Engineer: The target is the endospore appendages core domain-containing protein from Marininema mesophilum.

Target sequence: MSCCSSRATCPDPTRFQEEICGNFSTDLGTDNTVWKSYTSSGSTPGPFYVMTLNVYADTTSFPVVVEVVTPAGLIILTPPASEIAAGTTKSFTLLSVNAVNIHAIAGGQRITGKYSITLYRNIF

Starting binder sequence: SYRERIERESRRLAREALGDPDDPDYQATMAEIDAARQVKDDAEGTYALMEIFHRWQAVVAERARRRQ

A model of the two together, with the target as the first chain:
């Protein structure tokens, strides 16, 4: 069952997932946080979870940089030569992510595209 | 800007990874960051800083795992 069509009978967290989708459009060479965990005041979010992150750059986009903030610090998912090229998608499976940043290499390089985040949670 | 942020993060990682300001490797790394900061083309400079950051991020992450 991919959705909980009966609102009163959806208590099984082992099948629970949350999807977050959005877009980005910016030409400023600055931070662009597209998702942040509200429970990460310097600690990991609740019980263990897995995140699937997909980032698509539009055909007119400059190369896209994706970074995540974890308890262990900043991680660049797209180091040099691995940026997301126009018209392509990259997908990442991640653990314990506190924030997702999507931005350009430099100011004046407009990036546009879409992202999706799926969170998988166990128990409550 | 992202370039300014990645410069700060690269310096932070180099200090964490190398520790001793008198270490020739520390001094060479800081000079490398200084040189990357002076690159005229914003994108080229940013790429240079990202390379330095990525190099030291891997070192720091490995050390953290070993301390477990």
């Amino acid at each position: 069952m991919s959705c909980c069509s009966s609102r009163a009978t959806c208590p099984d967290p082992t099948r629970f997932q949350e999807e977050i989708c959005g877009n980005f459009s910016t030409d400023l060479g600055t931070d662009n946080t597209v998702w942040k965990s509200y429970t990460s005041s310097g600690s990991t979010p609740g019980p263990f979870y897995v995140m699937t992150l997909n980032v698509y750059a539009d055909t007119t986009s400059f190369p896209v940089v994706v970074e995540v903030v974890t308890p262990a610090g900043l991680i660049i998912l797209t180091p040099p030569a691995s940026e997301i090229a126009a018209g392509t998608t990259k997908s990442f499976t991640l653990l314990s992510v506190n924030a997702v940043n999507i931005h350009a290499i430099a100011g004046g390089q407009r990036i546009t595209g879409k992202y999706s985040i799926t969170l998988y949670r166990n128990i409550f | 800007s992202y370039r300014e942020r990645i410069e700060r993060e690269s310096r932070r990682l180099a200090r964490e990874a190398l520790g001793d300001p008198d270490d020739p490797d520390y001094q060479a790394t800081m000079a490398e960051i200084d040189a990357a900061r002076q690159v005229k083309d914003d994108a080229e400079g940013t790429y240079a800083l990202m390379e330095i950051f990525h190099r030291w991020q891997a070192v720091v992450a490995e050390r953290a795992r070993r301390r477990q």

Analyst: Every structure and outcome here comes from computational prediction, with nothing measured in an experiment.

Engineer: What does Gln57 to Tyr do in the binder's third helix?

Analyst: It brings a large predicted loss. Gln57 only grazes the target's Leu74 and Ile75, and with Tyr the binder has no reliable placement. So little contact hardly explains the drop, though the bulky ring may not fit beside that strand.

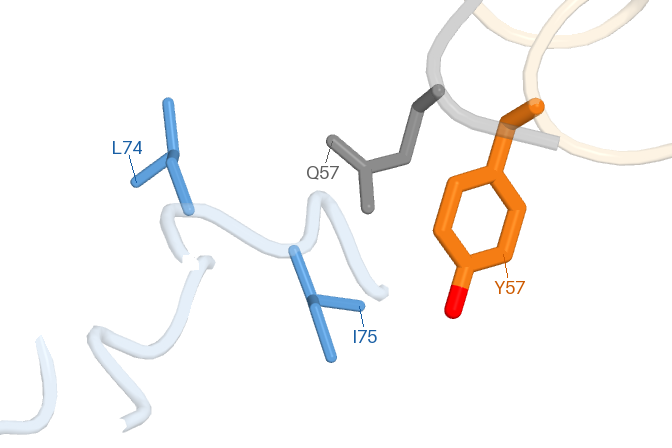
Gln57 to Tyr near Leu74 and Ile75, with the old side chain gray, the new one orange and target residues blue. The close-ups each come from a single predicted structure, whose polar contacts are dashed; only those that persist from model to model count as bonds in the text.

Engineer: And Arg5 to Asp, in the first helix?

Analyst: That candidate ranks lower. Arg5 forms salt bridges with the target's Asp31 and Glu67, while the Asp version's pose is uncertain. Reversing the charge probably turns attraction to those acids into repulsion.

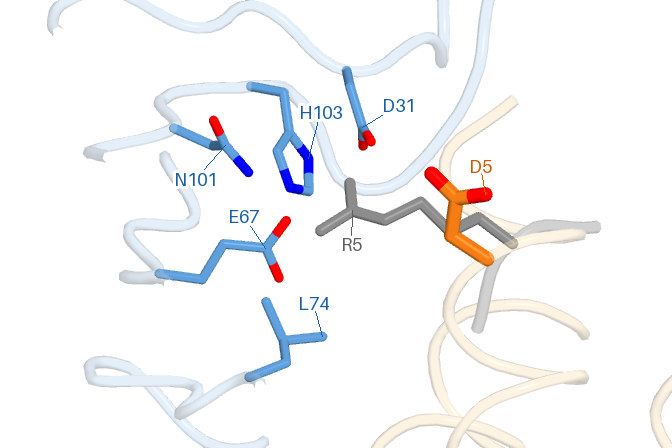
Arg5 to Asp, with the target's Asp31 and Glu67.

Engineer: What about Tyr47 to Asp, in the third helix?

Analyst: It is predicted to be very harmful. Tyr47 rests against the target's Pro80, Glu83 and Ile105 and hydrogen bonds to Glu83. Asp leaves the complex poorly defined, plausibly because it covers little of the nonpolar surface and brings negative charge toward Glu83.

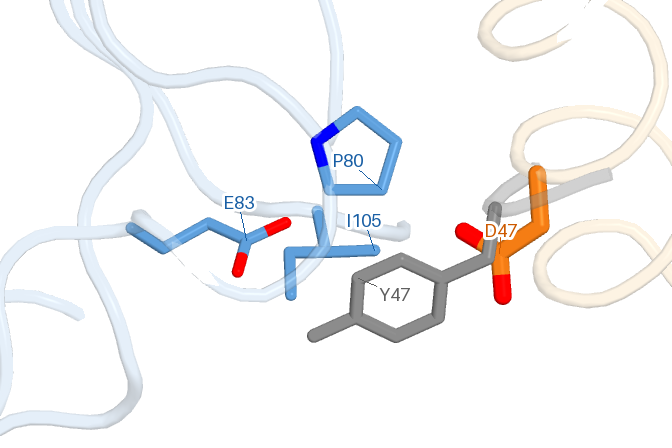
Tyr47 to Asp, with the target's Pro80, Glu83 and Ile105.

Engineer: Suppose Ala43, Thr46 and Met50, all in that helix, each go to Leu.

Analyst: The combination is computed to be strongly unfavorable. Ala43 skims the target's Ile105, Ala106 and Gln109, Thr46 touches Ile105, and Met50 nestles among Val65, Ile76, Pro80 and Ile105. No dependable pose remains. Branched leucines may crowd this patch, but no single substitution can be blamed.

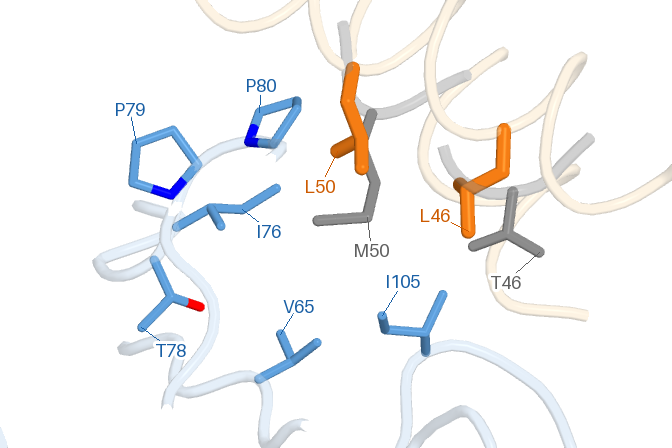
Met50 to Leu and Thr46 to Leu, with the target's Val65, Ile76, Pro80 and Ile105.

Engineer: How about Arg5 to Gln, Ala43 to Glu and Met50 to Phe together?

Analyst: This ranks far lower, with no trustworthy docking. Gln cannot make Arg5's salt bridges, Glu puts a charge near the target's Ile105, and rigid Phe may fit the nonpolar patch less well than flexible Met. Any of these could contribute.

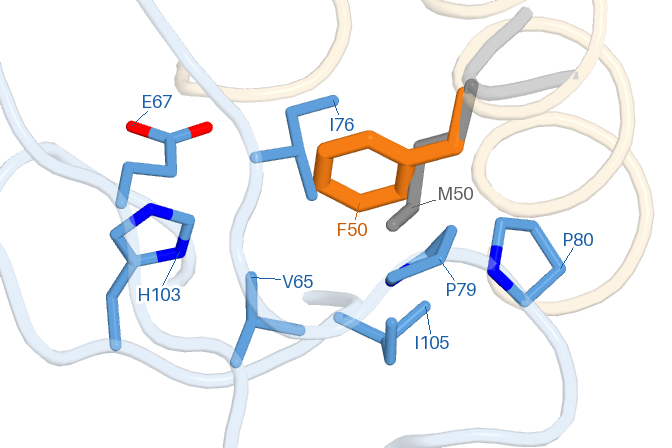
Met50 to Phe, with the variant laid onto the earlier design's pose beside the target's Val65, Ile76, Pro80 and Ile105.

Engineer: What if the only substitution is Ala43 to Val?

Analyst: It is predicted to be harmless. Val sits against the target's Ile105, which Ala only brushes, so there seems to be room for a slightly larger group. The contact brings no clear advantage, and Ala stays.

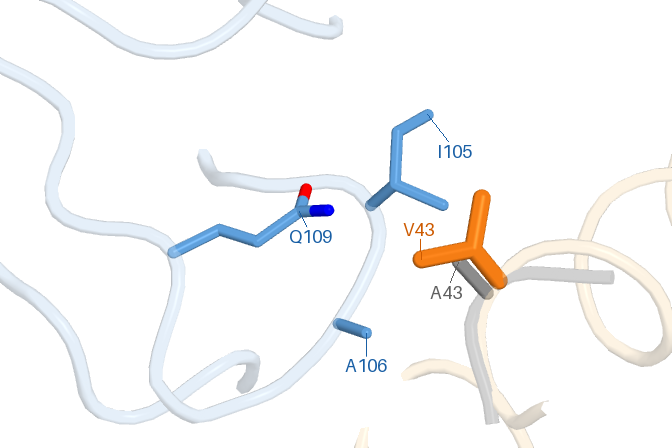
Ala43 to Val, with the target's Ile105, Ala106 and Gln109.

Engineer: How does Tyr47 to Arg fare?

Analyst: It gives a predicted gain and enters the working design. Arg keeps Tyr's contacts with the target's Pro80 and Ile105, and replaces the hydrogen bond to Glu83 with a salt bridge. A long side chain with a positive tip seems to suit both surfaces, consistent with the loss for short, acidic Asp.

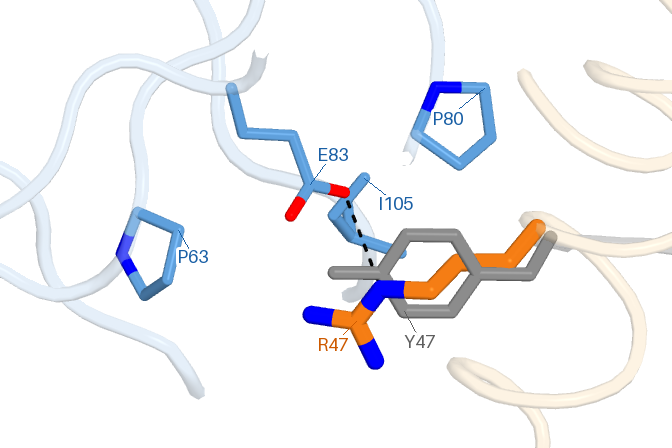
Tyr47 to Arg, with the target's Pro80, Glu83 and Ile105.

Engineer: From there, what about Arg47 to Ile, Glu51 to Gln and Phe53 to Leu, all in the third helix?

Analyst: The predicted loss is large, and the binder's position becomes unclear. Previously Arg47 pairs with the target's Glu83, Glu51 touches Pro80, and Phe53 covers Leu74 and Ile76. Losing the salt bridge and the aromatic ring could both matter, but their effects are not separated.

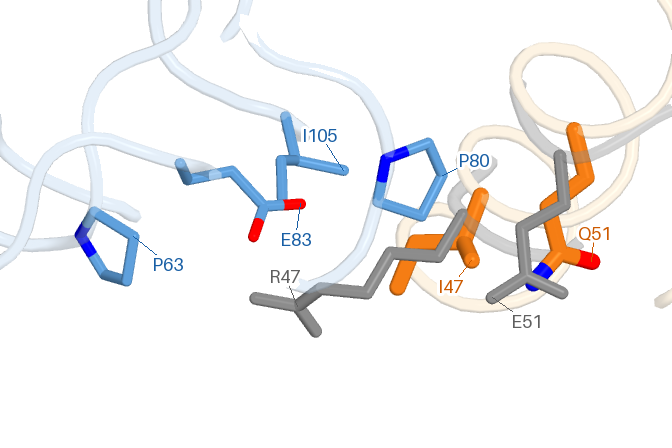
Arg47 to Ile and Glu51 to Gln, with the target's Pro80, Glu83 and Ile105.

Engineer: And His54 to Ile, further along that helix?

Analyst: That is computed to be favorable, so the working design now carries Arg47 and Ile54. His touches the target's Pro79, whereas Ile reaches both Pro79 and Ile76. A hydrophobic side chain likely matches these nonpolar neighbors better than a polar ring.

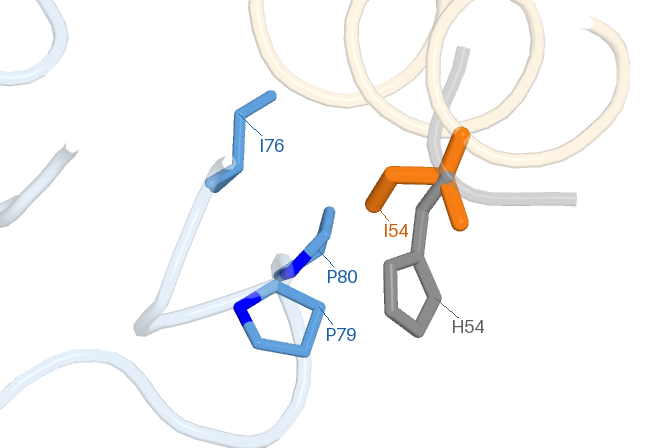
His54 to Ile, with the target's Ile76, Pro79 and Pro80.

Engineer: What happens with Tyr2 to Arg and Arg5 to Gly in the first helix, plus Ile54 to Tyr?

Analyst: The candidate ranks far lower and finds no convincing pose. Tyr2 normally lies against the target's His103 and hydrogen bonds to Glu67, with a backbone bond to Gly29. Its ring goes, along with Arg5's salt bridges and Ile54's fit against Ile76 and Pro79. Gly may also loosen the helix, so the cause remains open.

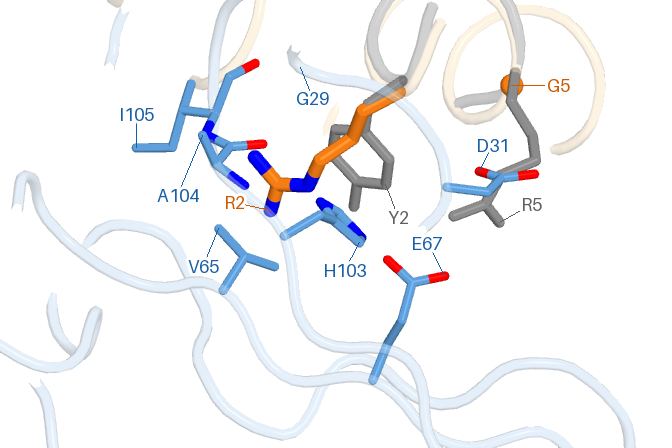
Tyr2 to Arg and Arg5 to Gly, with the variant laid onto the earlier design's pose near the target's Gly29, Asp31, Glu67 and His103.

Engineer: What does Glu51 to Lys do?

Analyst: The ranking is essentially unchanged, and Glu stays. Both side chains touch the target's Pro80, which is uncharged, so charge probably matters little here.

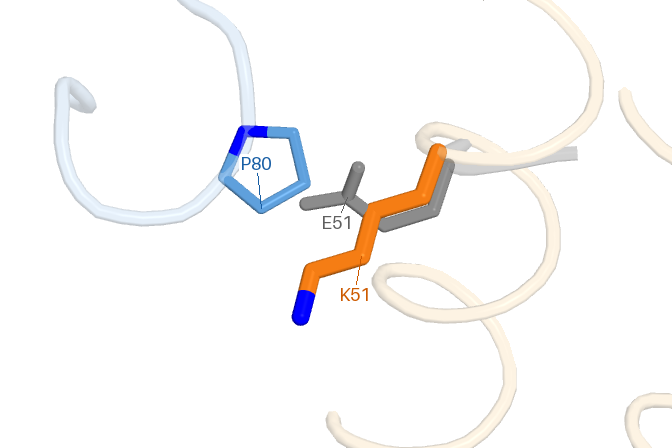
Glu51 to Lys, with the target's Pro80.

Engineer: And Glu44 to Gly, also in the third helix?

Analyst: It is computed to be neutral and is not kept. Neither residue makes a lasting contact with the target, which likely explains the tolerance.

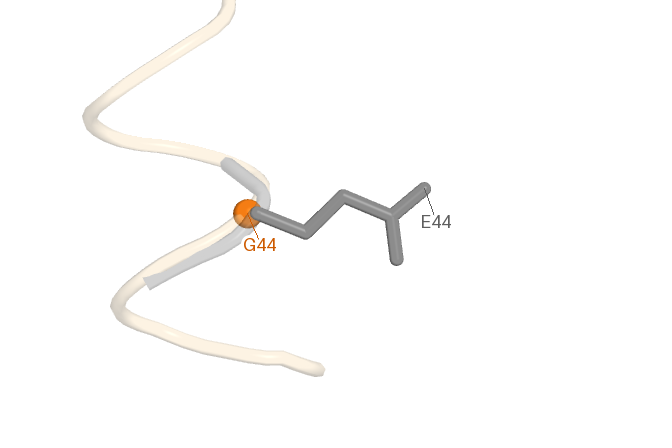
Glu44 to Gly, with no target residue close enough to be drawn.

Engineer: How do Arg5 to His, Met50 to Leu and Glu51 to Met fare together?

Analyst: They are predicted to be very harmful, leaving the binding geometry unresolved. Mostly neutral His is a poor stand-in for Arg beside the target's Asp31 and Glu67, and Leu may not reproduce Met50's fit against Val65, Ile76 and Pro80. Position 51, beside Pro80, seems a less likely cause given its tolerance of Lys, but nothing is isolated.

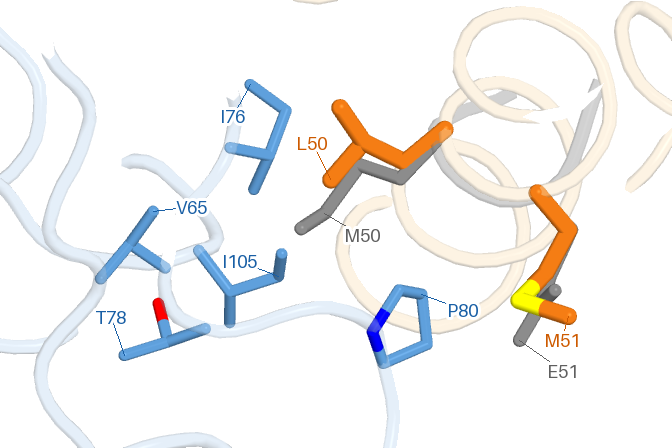
Met50 to Leu and Glu51 to Met, with the target's Val65, Ile76, Pro80 and Ile105.

Engineer: What about Glu51 to Leu alone?

Analyst: It ranks about level, so Glu remains. Leu meets the target's Pro80 just as Glu and Lys do, suggesting that this contact is undemanding.

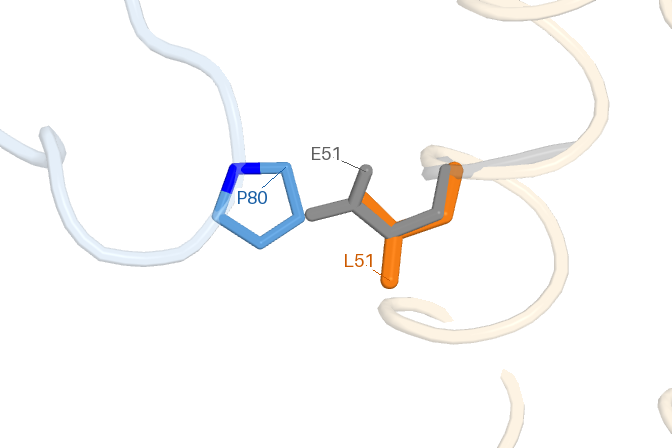
Glu51 to Leu, with the target's Pro80.

Engineer: Suppose we combine Glu4 to Ala in the first helix, Thr29 to Met in the second and Phe53 to Tyr in the third.

Analyst: That yields a large predicted gain, and all three join the working design. Tyr53 keeps Phe's contacts with the target's Leu74 and Ile76 and adds a hydrogen bond to Leu74's backbone. Binder positions 4 and 29 have no steady target contact before or after.

The first helix's contacts also shift. Tyr2, Ile6 and Glu9 now meet the target's Val65, Ile76 and Leu74, respectively, while Tyr2 loses its backbone bond to the target's Gly29 and Arg5 no longer lies against Asp31. Tyr53's hydroxyl is an appealing explanation, but the other substitutions could act through the binder's fold, so the credit belongs to the set.

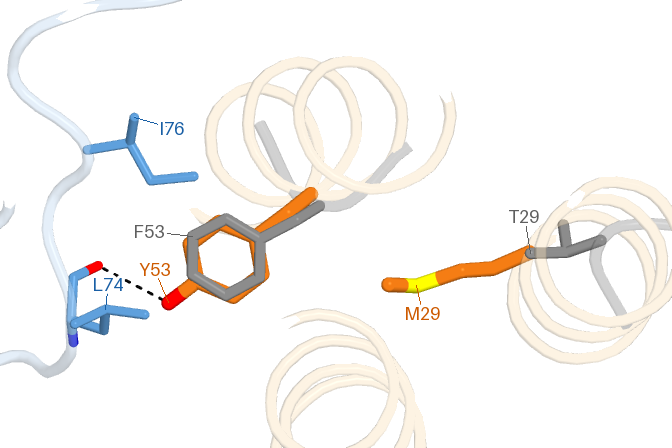
Phe53 to Tyr and Thr29 to Met, with the target's Leu74 and Ile76.

Engineer: What does Gln57 to Asn do in this background?

Analyst: It is computed to be unfavorable, so Gln stays. Gln57 here hydrogen bonds to the backbone of the target's Leu74, while the shorter Asn makes only glancing contact. The binder's Tyr2 regains its bond to Gly29 but loses Val65, and Met50 loses Pro79. Together with the Tyr result, this suggests that position 57 needs Gln's reach and slim shape.

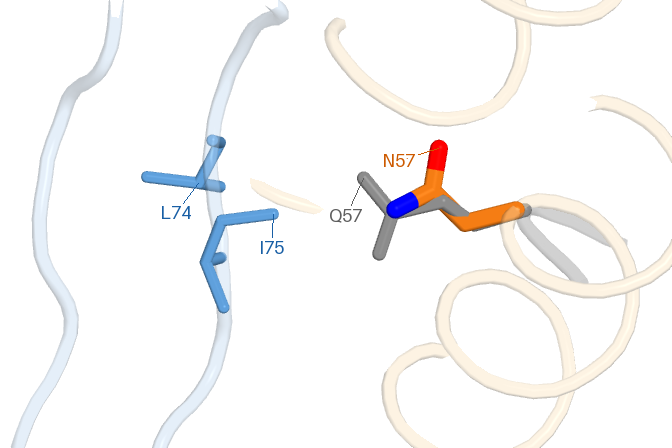
Gln57 to Asn, with the target's Leu74 and Ile75.

Engineer: Which design ranks highest overall?

Analyst: The one carrying Glu4 to Ala, Thr29 to Met, Tyr47 to Arg, Phe53 to Tyr and His54 to Ile. It ranks far above the start, with a confidently predicted interface.

Final binder sequence: SYRARIERESRRLAREALGDPDDPDYQAMMAEIDAARQVKDDAEGTRALMEIYIRWQAVVAERARRRQ

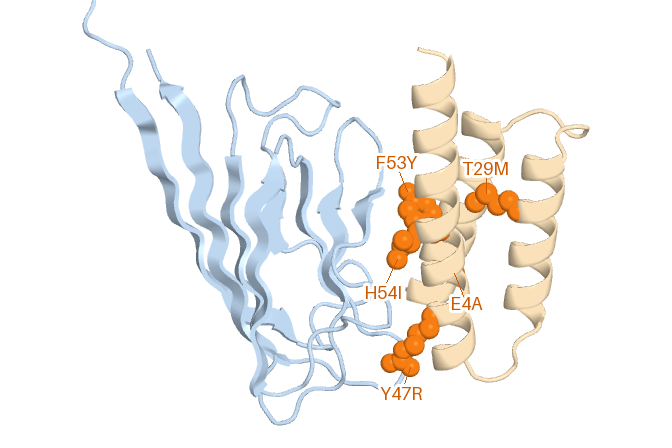
The whole final complex, with the target pale blue, the binder pale orange and side chains that differ from the start as orange spheres.

Engineer: So what does this target want from a binder?

Analyst: The predictions favor a nonpolar center flanked by matched polar groups. The binder's flexible Met50 and hydrophobic Ile54 cover the patch formed by the target's Val65, Ile76, Pro79, Pro80 and Ile105. Long, positive side chains suit the acids around it, with Arg47 facing the target's Glu83 and Arg5 facing Glu67. The binder's Tyr2 also hydrogen bonds to Glu67 and lies against Val65 and His103.

The target's exposed backbone offers further anchors: Leu74 for the binder's Tyr53 and Gln57, Ile105 for Thr46, and Gly107 for Asp42. Binder positions 43, 44 and 51 tolerate the single substitutions tried, without benefit.

The predictions argue against acidic residues at binder positions 5 and 47, and against a bulky ring or shorter amide at 57. Replacing Met50 or Tyr2 also looks risky, although that evidence comes only from combined substitutions.